# Shaping a minibinder against an ArsR family regulator

The target is an ArsR family transcriptional regulator from Burkholderiaceae, possibly just one domain of the protein. The site is a mostly helical surface with an adjoining loop, where hydrophobic and charged side chains sit close together.

Target sequence: MDYTPGISHLASLLADPGRAAMLWALMDGSARPAGELALIAGLSASSTSGHLARLSEGGLLVAETRGRNRYYRLAAPEIGVAIEALASASLASQPPRLRAVPVSRTAPPALRQARLL

Starting binder, 63 residues: SERDRRDRELRKLKVQILLEAPGSPEADEAIALIDRAYETGDPDRYREASEAGERALLRARRQ

Predicted starting complex, target first:
């Protein structure tokens, strides 16, 4: 039982790269079927179904039935605002990009960026 | 509304820029234009911001 579902629970839902990719895809306000979200996230159908259930139970998505298919969209526009704020804050806290100093720090690896989304 | 749709599309674009092209001058310009478009709601600013964002992403992807 999670007695304090607040920020910690929300963060755990966002930490998975597949869930982040599906949330990013829905930021335009579109409703998309599970199969499309699976392709976007690079996941199997069963894995996608589990992620969508967790996101819906966590209050981040709502499901809509359209004919024989279920479509998913963000539960509220504030979720897209929060994702934008996290992405902005993550960039602001990064070390400075390449200077005169020969540092091996670079733009975040693609894997690190995928984990944010 | 049409403004709400434009805002959501730019927000999605902004997040994509932050992840794919962080810290480039093109990305910084695009993000500033996106933020200004949110403030004004001016359709011409939305187009300008969207075009700048697409240019920043294209440059990051071409390497």

All structures and outcomes here are computed: a score for the predicted interface judges each mutant, and nothing is measured in an assay. Each mutant is compared with the parent, the best design so far, and replaces it only by improving on it. Edits always refer to the binder.

## The end of helix 1 and its loop

What does L19M do for a starting design that the model cannot place reliably? It is predicted to strengthen binding greatly and becomes the parent. M19, late in helix 1, makes no consistent contact with the target, so the contacts leave the gain unexplained.

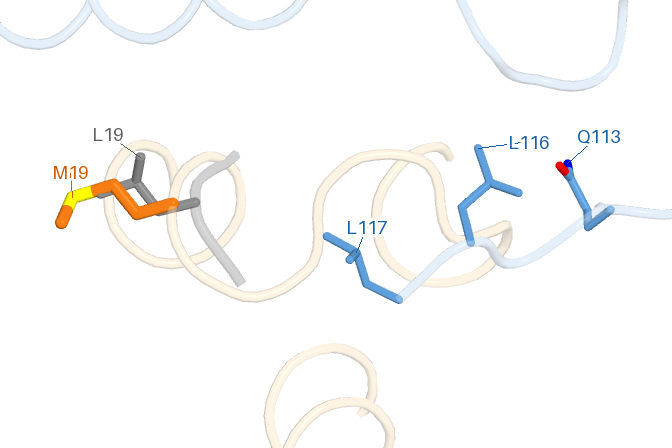
L19M near target Q113, L116 and L117, with the old side chain in gray, the new one in orange and target residues in blue. Here and below, any dashes link polar atoms that lie close in one sampled model; the text counts only contacts that most of the models share.

How does P22G+E51R fare? P22, in the loop, grazes target L91, while E51 in helix 3 has no lasting contact. The pair is computed to be unfavorable. The pose moves, but G22 still grazes L91 and R51 finds no partner, leaving no clear culprit.

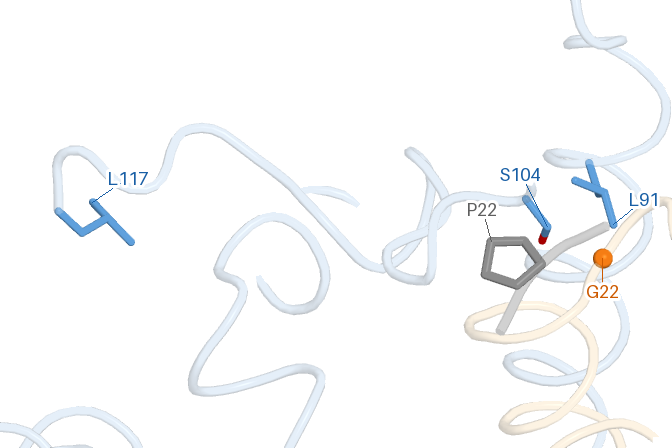
P22G with target L91, S104 and L117.

What about P22L alone, at that same light contact with target L91? This mutant is predicted to bind far more weakly, with no reliable placement. Leucine may be too bulky here, or may disfavor the turn the loop needs.

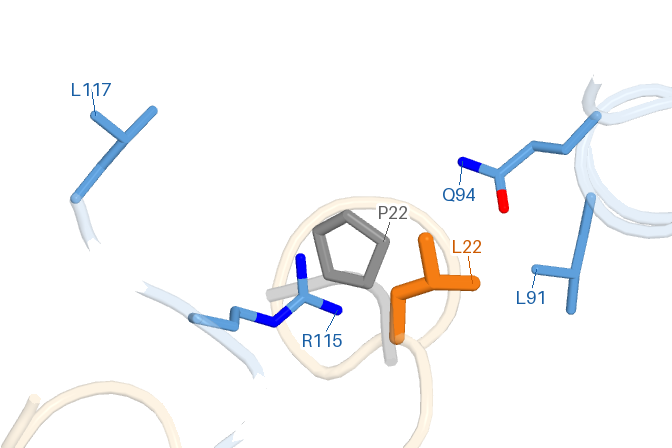
P22L with target L91, Q94, R115 and L117.

## Helix 1 and the target's D28 loop

What happens with K12R+V15I+L18M+G23A? K12 lies against target W24, A25, M27 and D28, hydrogen bonding to W24 and A25 and forming a salt bridge with D28. V15 nestles among target W24, M27, I83, E84 and A87, L18 rests on target A87, S88 and L91, and G23 has no regular partner.

The combination is far inferior by the score, and the pose becomes uncertain. Even conservative swaps may crowd a close-fitting face, though no single edit can be blamed.

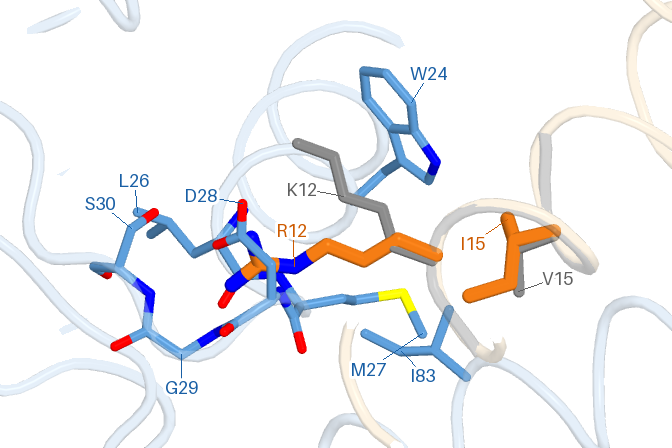
K12R and V15I, laid onto the parent's pose, near target W24, M27, D28 and I83.

Where does R8Q+P22G+S24T+R59L lead? R8 leans on target D28 and hydrogen bonds to its backbone, P22 brushes target L91, and S24 and R59 make no steady contact. The set is predicted to weaken binding. In an altered pose, Q8 still touches D28 but lacks the hydrogen bond, a loss that cannot be separated from the other edits.

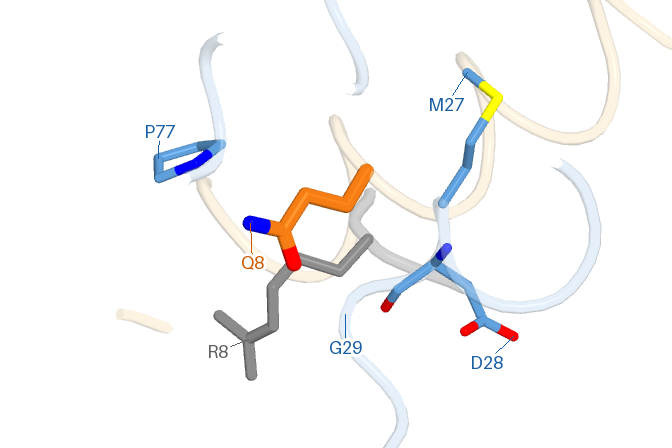
R8Q beside target M27, D28, G29 and P77.

And D7T+E9A+D28N+S50T? Binder E9 skims target D28, the binder's own D28 skims target Q113, and D7 and S50 have no stable partners. This mutant is computed to be favorable and becomes the parent. The pose adjusts, A9 stays in slight contact with target D28, and N28 leaves Q113. Removing three acidic groups may ease repulsion from an acidic part of the target.

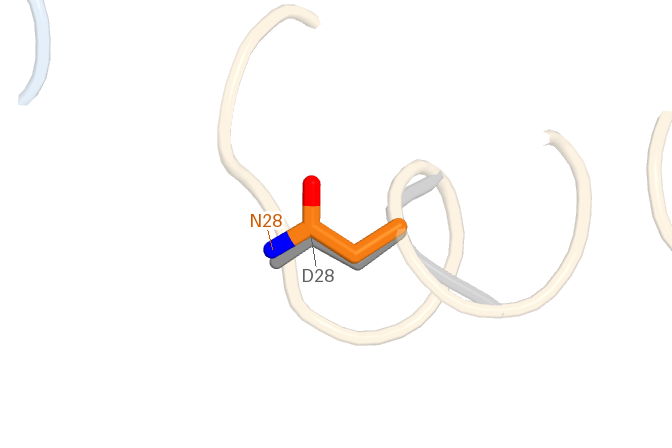
D28N, with the old binder laid onto the new pose and no target residue close enough to draw.

What comes of R8E+E20L? R8 holds the backbone of target D28, and E20 just reaches target V103. Binding is predicted to be much weaker, with no dependable pose. A glutamate beside D28 plausibly brings repulsion, although E20L could also contribute.

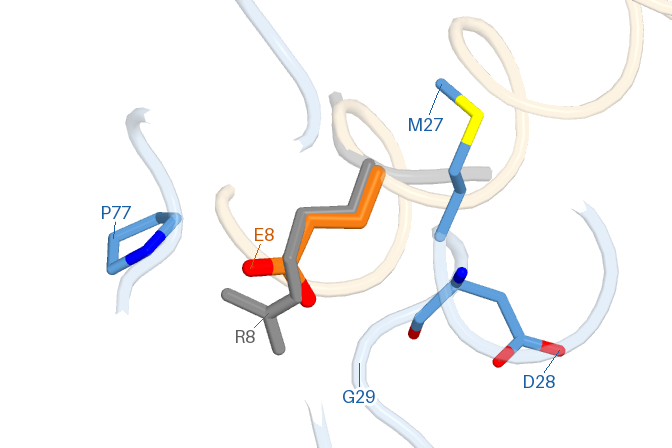
R8E beside target M27, D28, G29 and P77.

How does K12Q+E20Q compare, given K12's salt bridge to target D28 and E20's faint contact with target V103? It is inferior by the score. The binder shifts, and Q20 loses V103. Q12 still hydrogen bonds to target W24 and A25 and avoids lysine's like-charge approach to target R32, but it gives up the salt bridge, which is the likely cost.

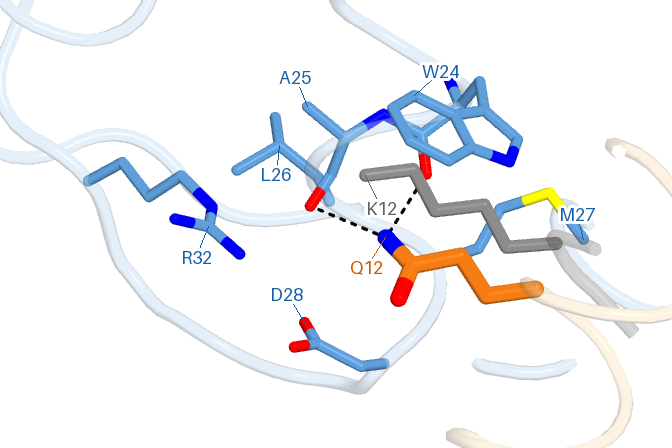
K12Q among target W24, A25, M27, D28 and R32.

## Around the binder's helices

Does R62Q matter, at a helix 3 position with no persistent target contact? The score is essentially unchanged, and the parent stays. The pose moves, but Q62 has no partner either, which probably explains the indifference.

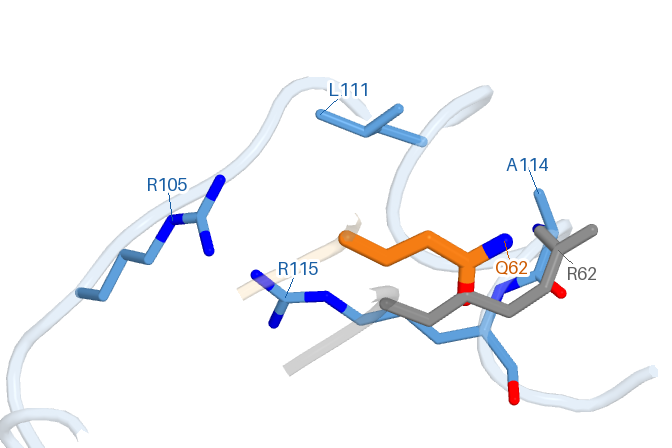
R62Q with target R105, L111, A114 and R115.

What about L10A, in helix 1 but also without a steady contact? Predicted binding stays about level, so the edit is not kept. A10 likewise sits off the interface, and alanine suits a helix well.

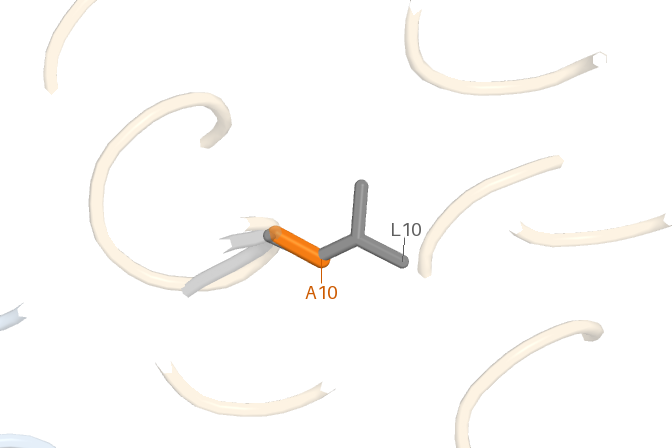
L10A, with no target residue near enough to show.

## The surface around target W24 and E84

What follows from R11Y+L18K+M19V+Q63N? R11 lies across target M27, G80, V81 and E84, forming a salt bridge with E84. L18 covers target A87, S88 and L91, M19 in this parent touches target W24 and L116, and Q63 is free.

The mutant is computed to be strongly unfavorable and cannot be placed with confidence. Losing the salt bridge and putting lysine on a largely nonpolar patch are both plausible causes.

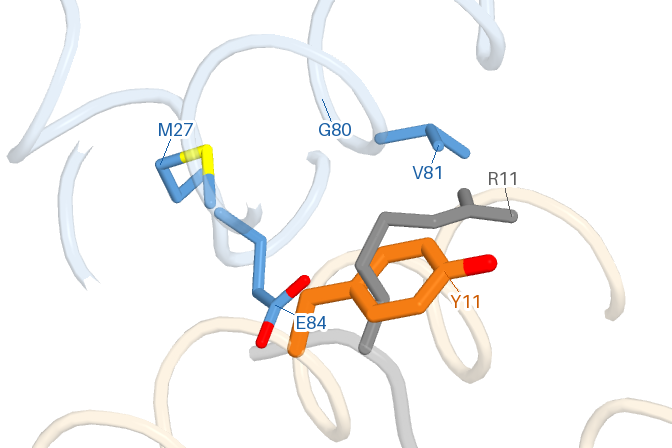
R11Y against target M27, G80, V81 and E84.

How does V15R+Q16F+M19L+R61S turn out? V15 occupies the patch around target M27 and I83, Q16 and M19 both meet target W24, and R61 has no settled contact. It is far inferior by the score, with no trustworthy pose. Arginine probably fits poorly in valine's small space, and M19L also undoes the earlier gain.

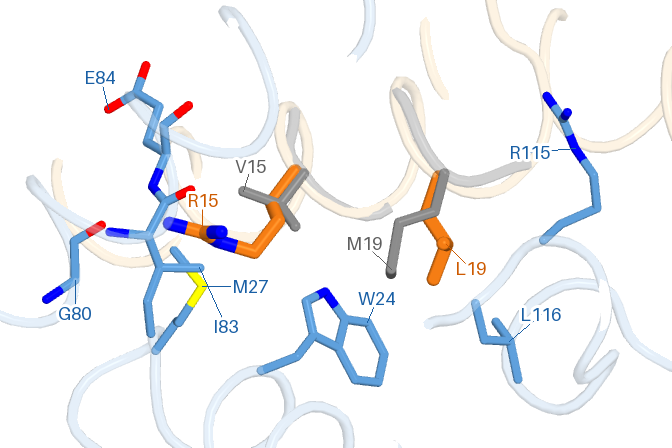
V15R and M19L, laid onto the parent's pose, near target W24, M27, I83, E84 and L116.

What does R11F+Q16Y do, with R11 paired to target E84 and Q16 resting on target W24? It is predicted to weaken binding sharply, and the model no longer settles on a pose. Like tyrosine, phenylalanine at 11 cannot form the salt bridge, while a ring at 16 may crowd W24.

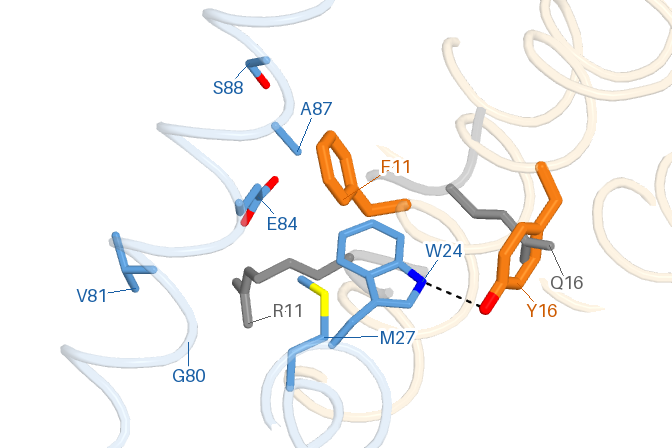
R11F and Q16Y with target W24, M27, G80, V81 and E84.

## The edges of the site

What is the effect of R8Q+L18I+R45D+L58E? R8 hydrogen bonds to target D28's backbone, L18 contacts target A87, S88 and L91, and R45 and L58 in helix 3 have no regular partners. This mutant is predicted to bind more tightly and takes over as parent.

In the shifted pose, Q8 touches D28 without the hydrogen bond, I18 keeps A87 and L91 but leaves S88, and D45 and E58 stay uninvolved. The contacts don't explain the gain, but R8's hydrogen bond appears dispensable.

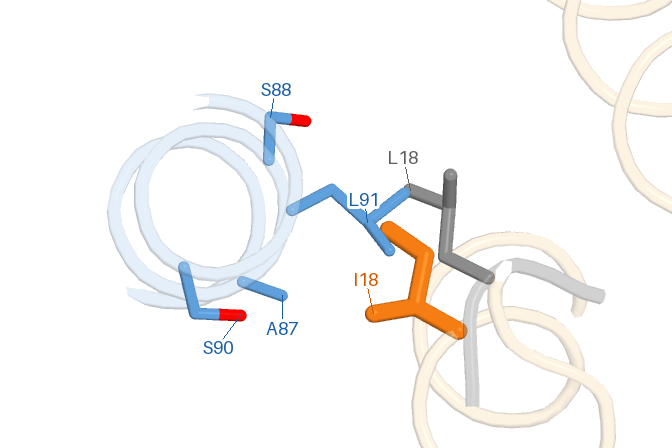
L18I beside target A87, S88, S90 and L91.

What happens when L10A+P22G come together, with L10 off the interface and P22 grazing target L91? The pair is superior by the score and is carried forward. Neither contact pattern changes, so loop flexibility or helix packing may be responsible. L10A was neutral alone and P22G appeared in two inferior mutants, suggesting that context matters.

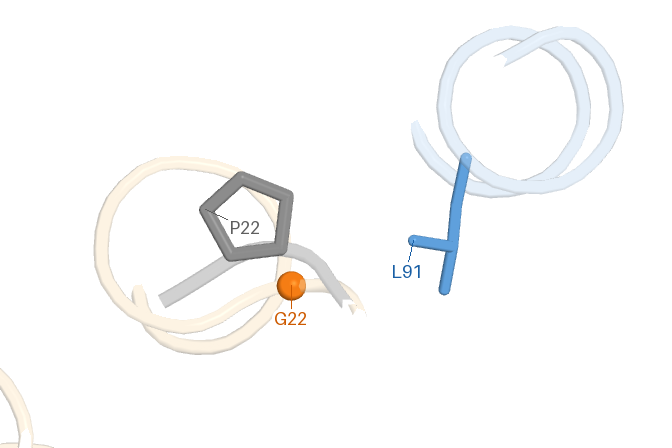
P22G next to target L91.

## The center of helix 1 and helix 2

How does Q8R+V15Y+P25I+Q63R fare? Q8 touches target D28, V15 sits between target W24, M27, I83, E84 and A87, and P25 and Q63 lack steady contacts. The set is computed to be very unfavorable, leaving the pose unresolved. Earlier parents accommodated R8, so tyrosine's bulk at 15 is a likelier cause, though not an isolated one.

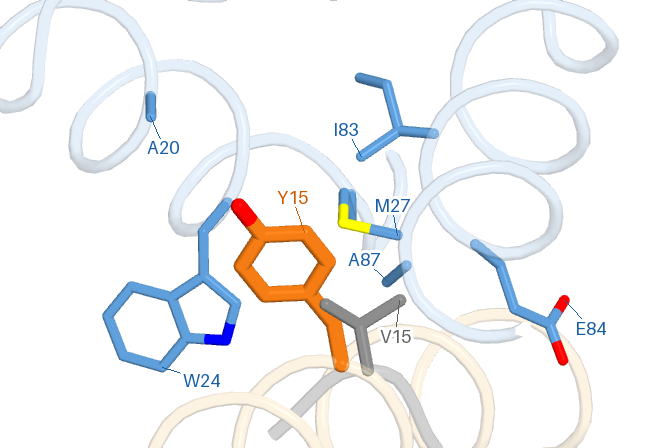
V15Y among target A20, W24, M27, I83, E84 and A87.

And K12M+Q16V+P25I+Y38H? K12 pairs with target D28, Q16 leans on target W24, P25 has no consistent partner, and Y38 in helix 2 packs against target E84 and hydrogen bonds to it. This mutant is predicted to bind far more weakly and has no convincing placement. Methionine cannot replace lysine's polar side-chain bonds, and the shorter histidine may not reach E84.

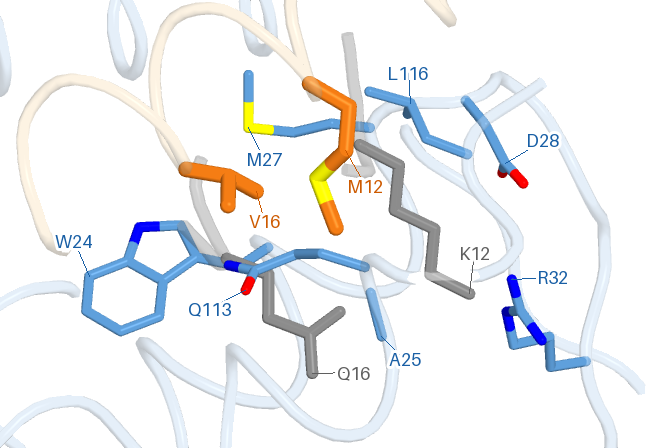
K12M and Q16V near target W24, A25, M27, D28 and R32.

## What this target wants

The best design is the L10A+P22G mutant, which also inherits L19M, D7T+E9A+D28N+S50T and R8Q+L18I+R45D+L58E. It is far superior to the start by the score, and its interface is predicted with confidence.

Final sequence: SERDRRTQAARKLKVQIIMEAGGSPEANEAIALIDRAYETGDPDDYREATEAGERALERARRQ

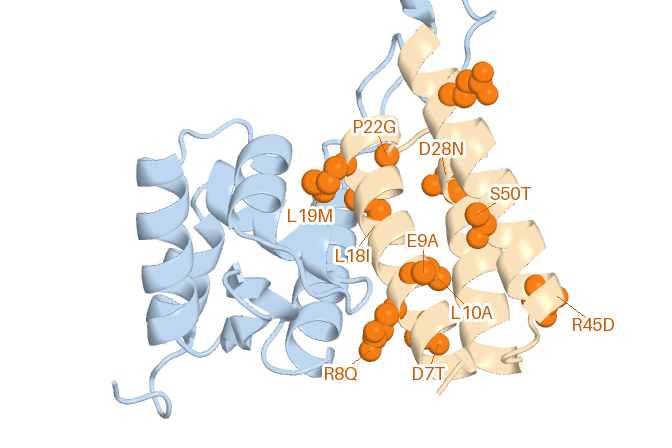
The final complex, with the target in pale blue, the binder in pale orange and side chains that differ from the start as orange spheres.

The predictions favor an interface carried by helix 1, with a compact hydrophobic center flanked by positive charges. At the center, V15 fits among target W24, M27, I83 and A87, while Q16 rests on W24 and an aliphatic residue at 18 covers A87 and L91. K12 forms a salt bridge with target D28. R11 and K14 do the same with target E84, which also takes a hydrogen bond from Y38, although binder D35 sits nearby with a like charge.

At the edges, the predictions favor methionine over leucine at 19, accept glutamine or arginine at 8, and allow glycine or proline at 22. They argue against leucine at 22 and, less firmly because these edits came in groups, against an acid at 8, aromatics at 11 or 16, larger residues at 15, a charge at 18 and any of the replacements tried for K12.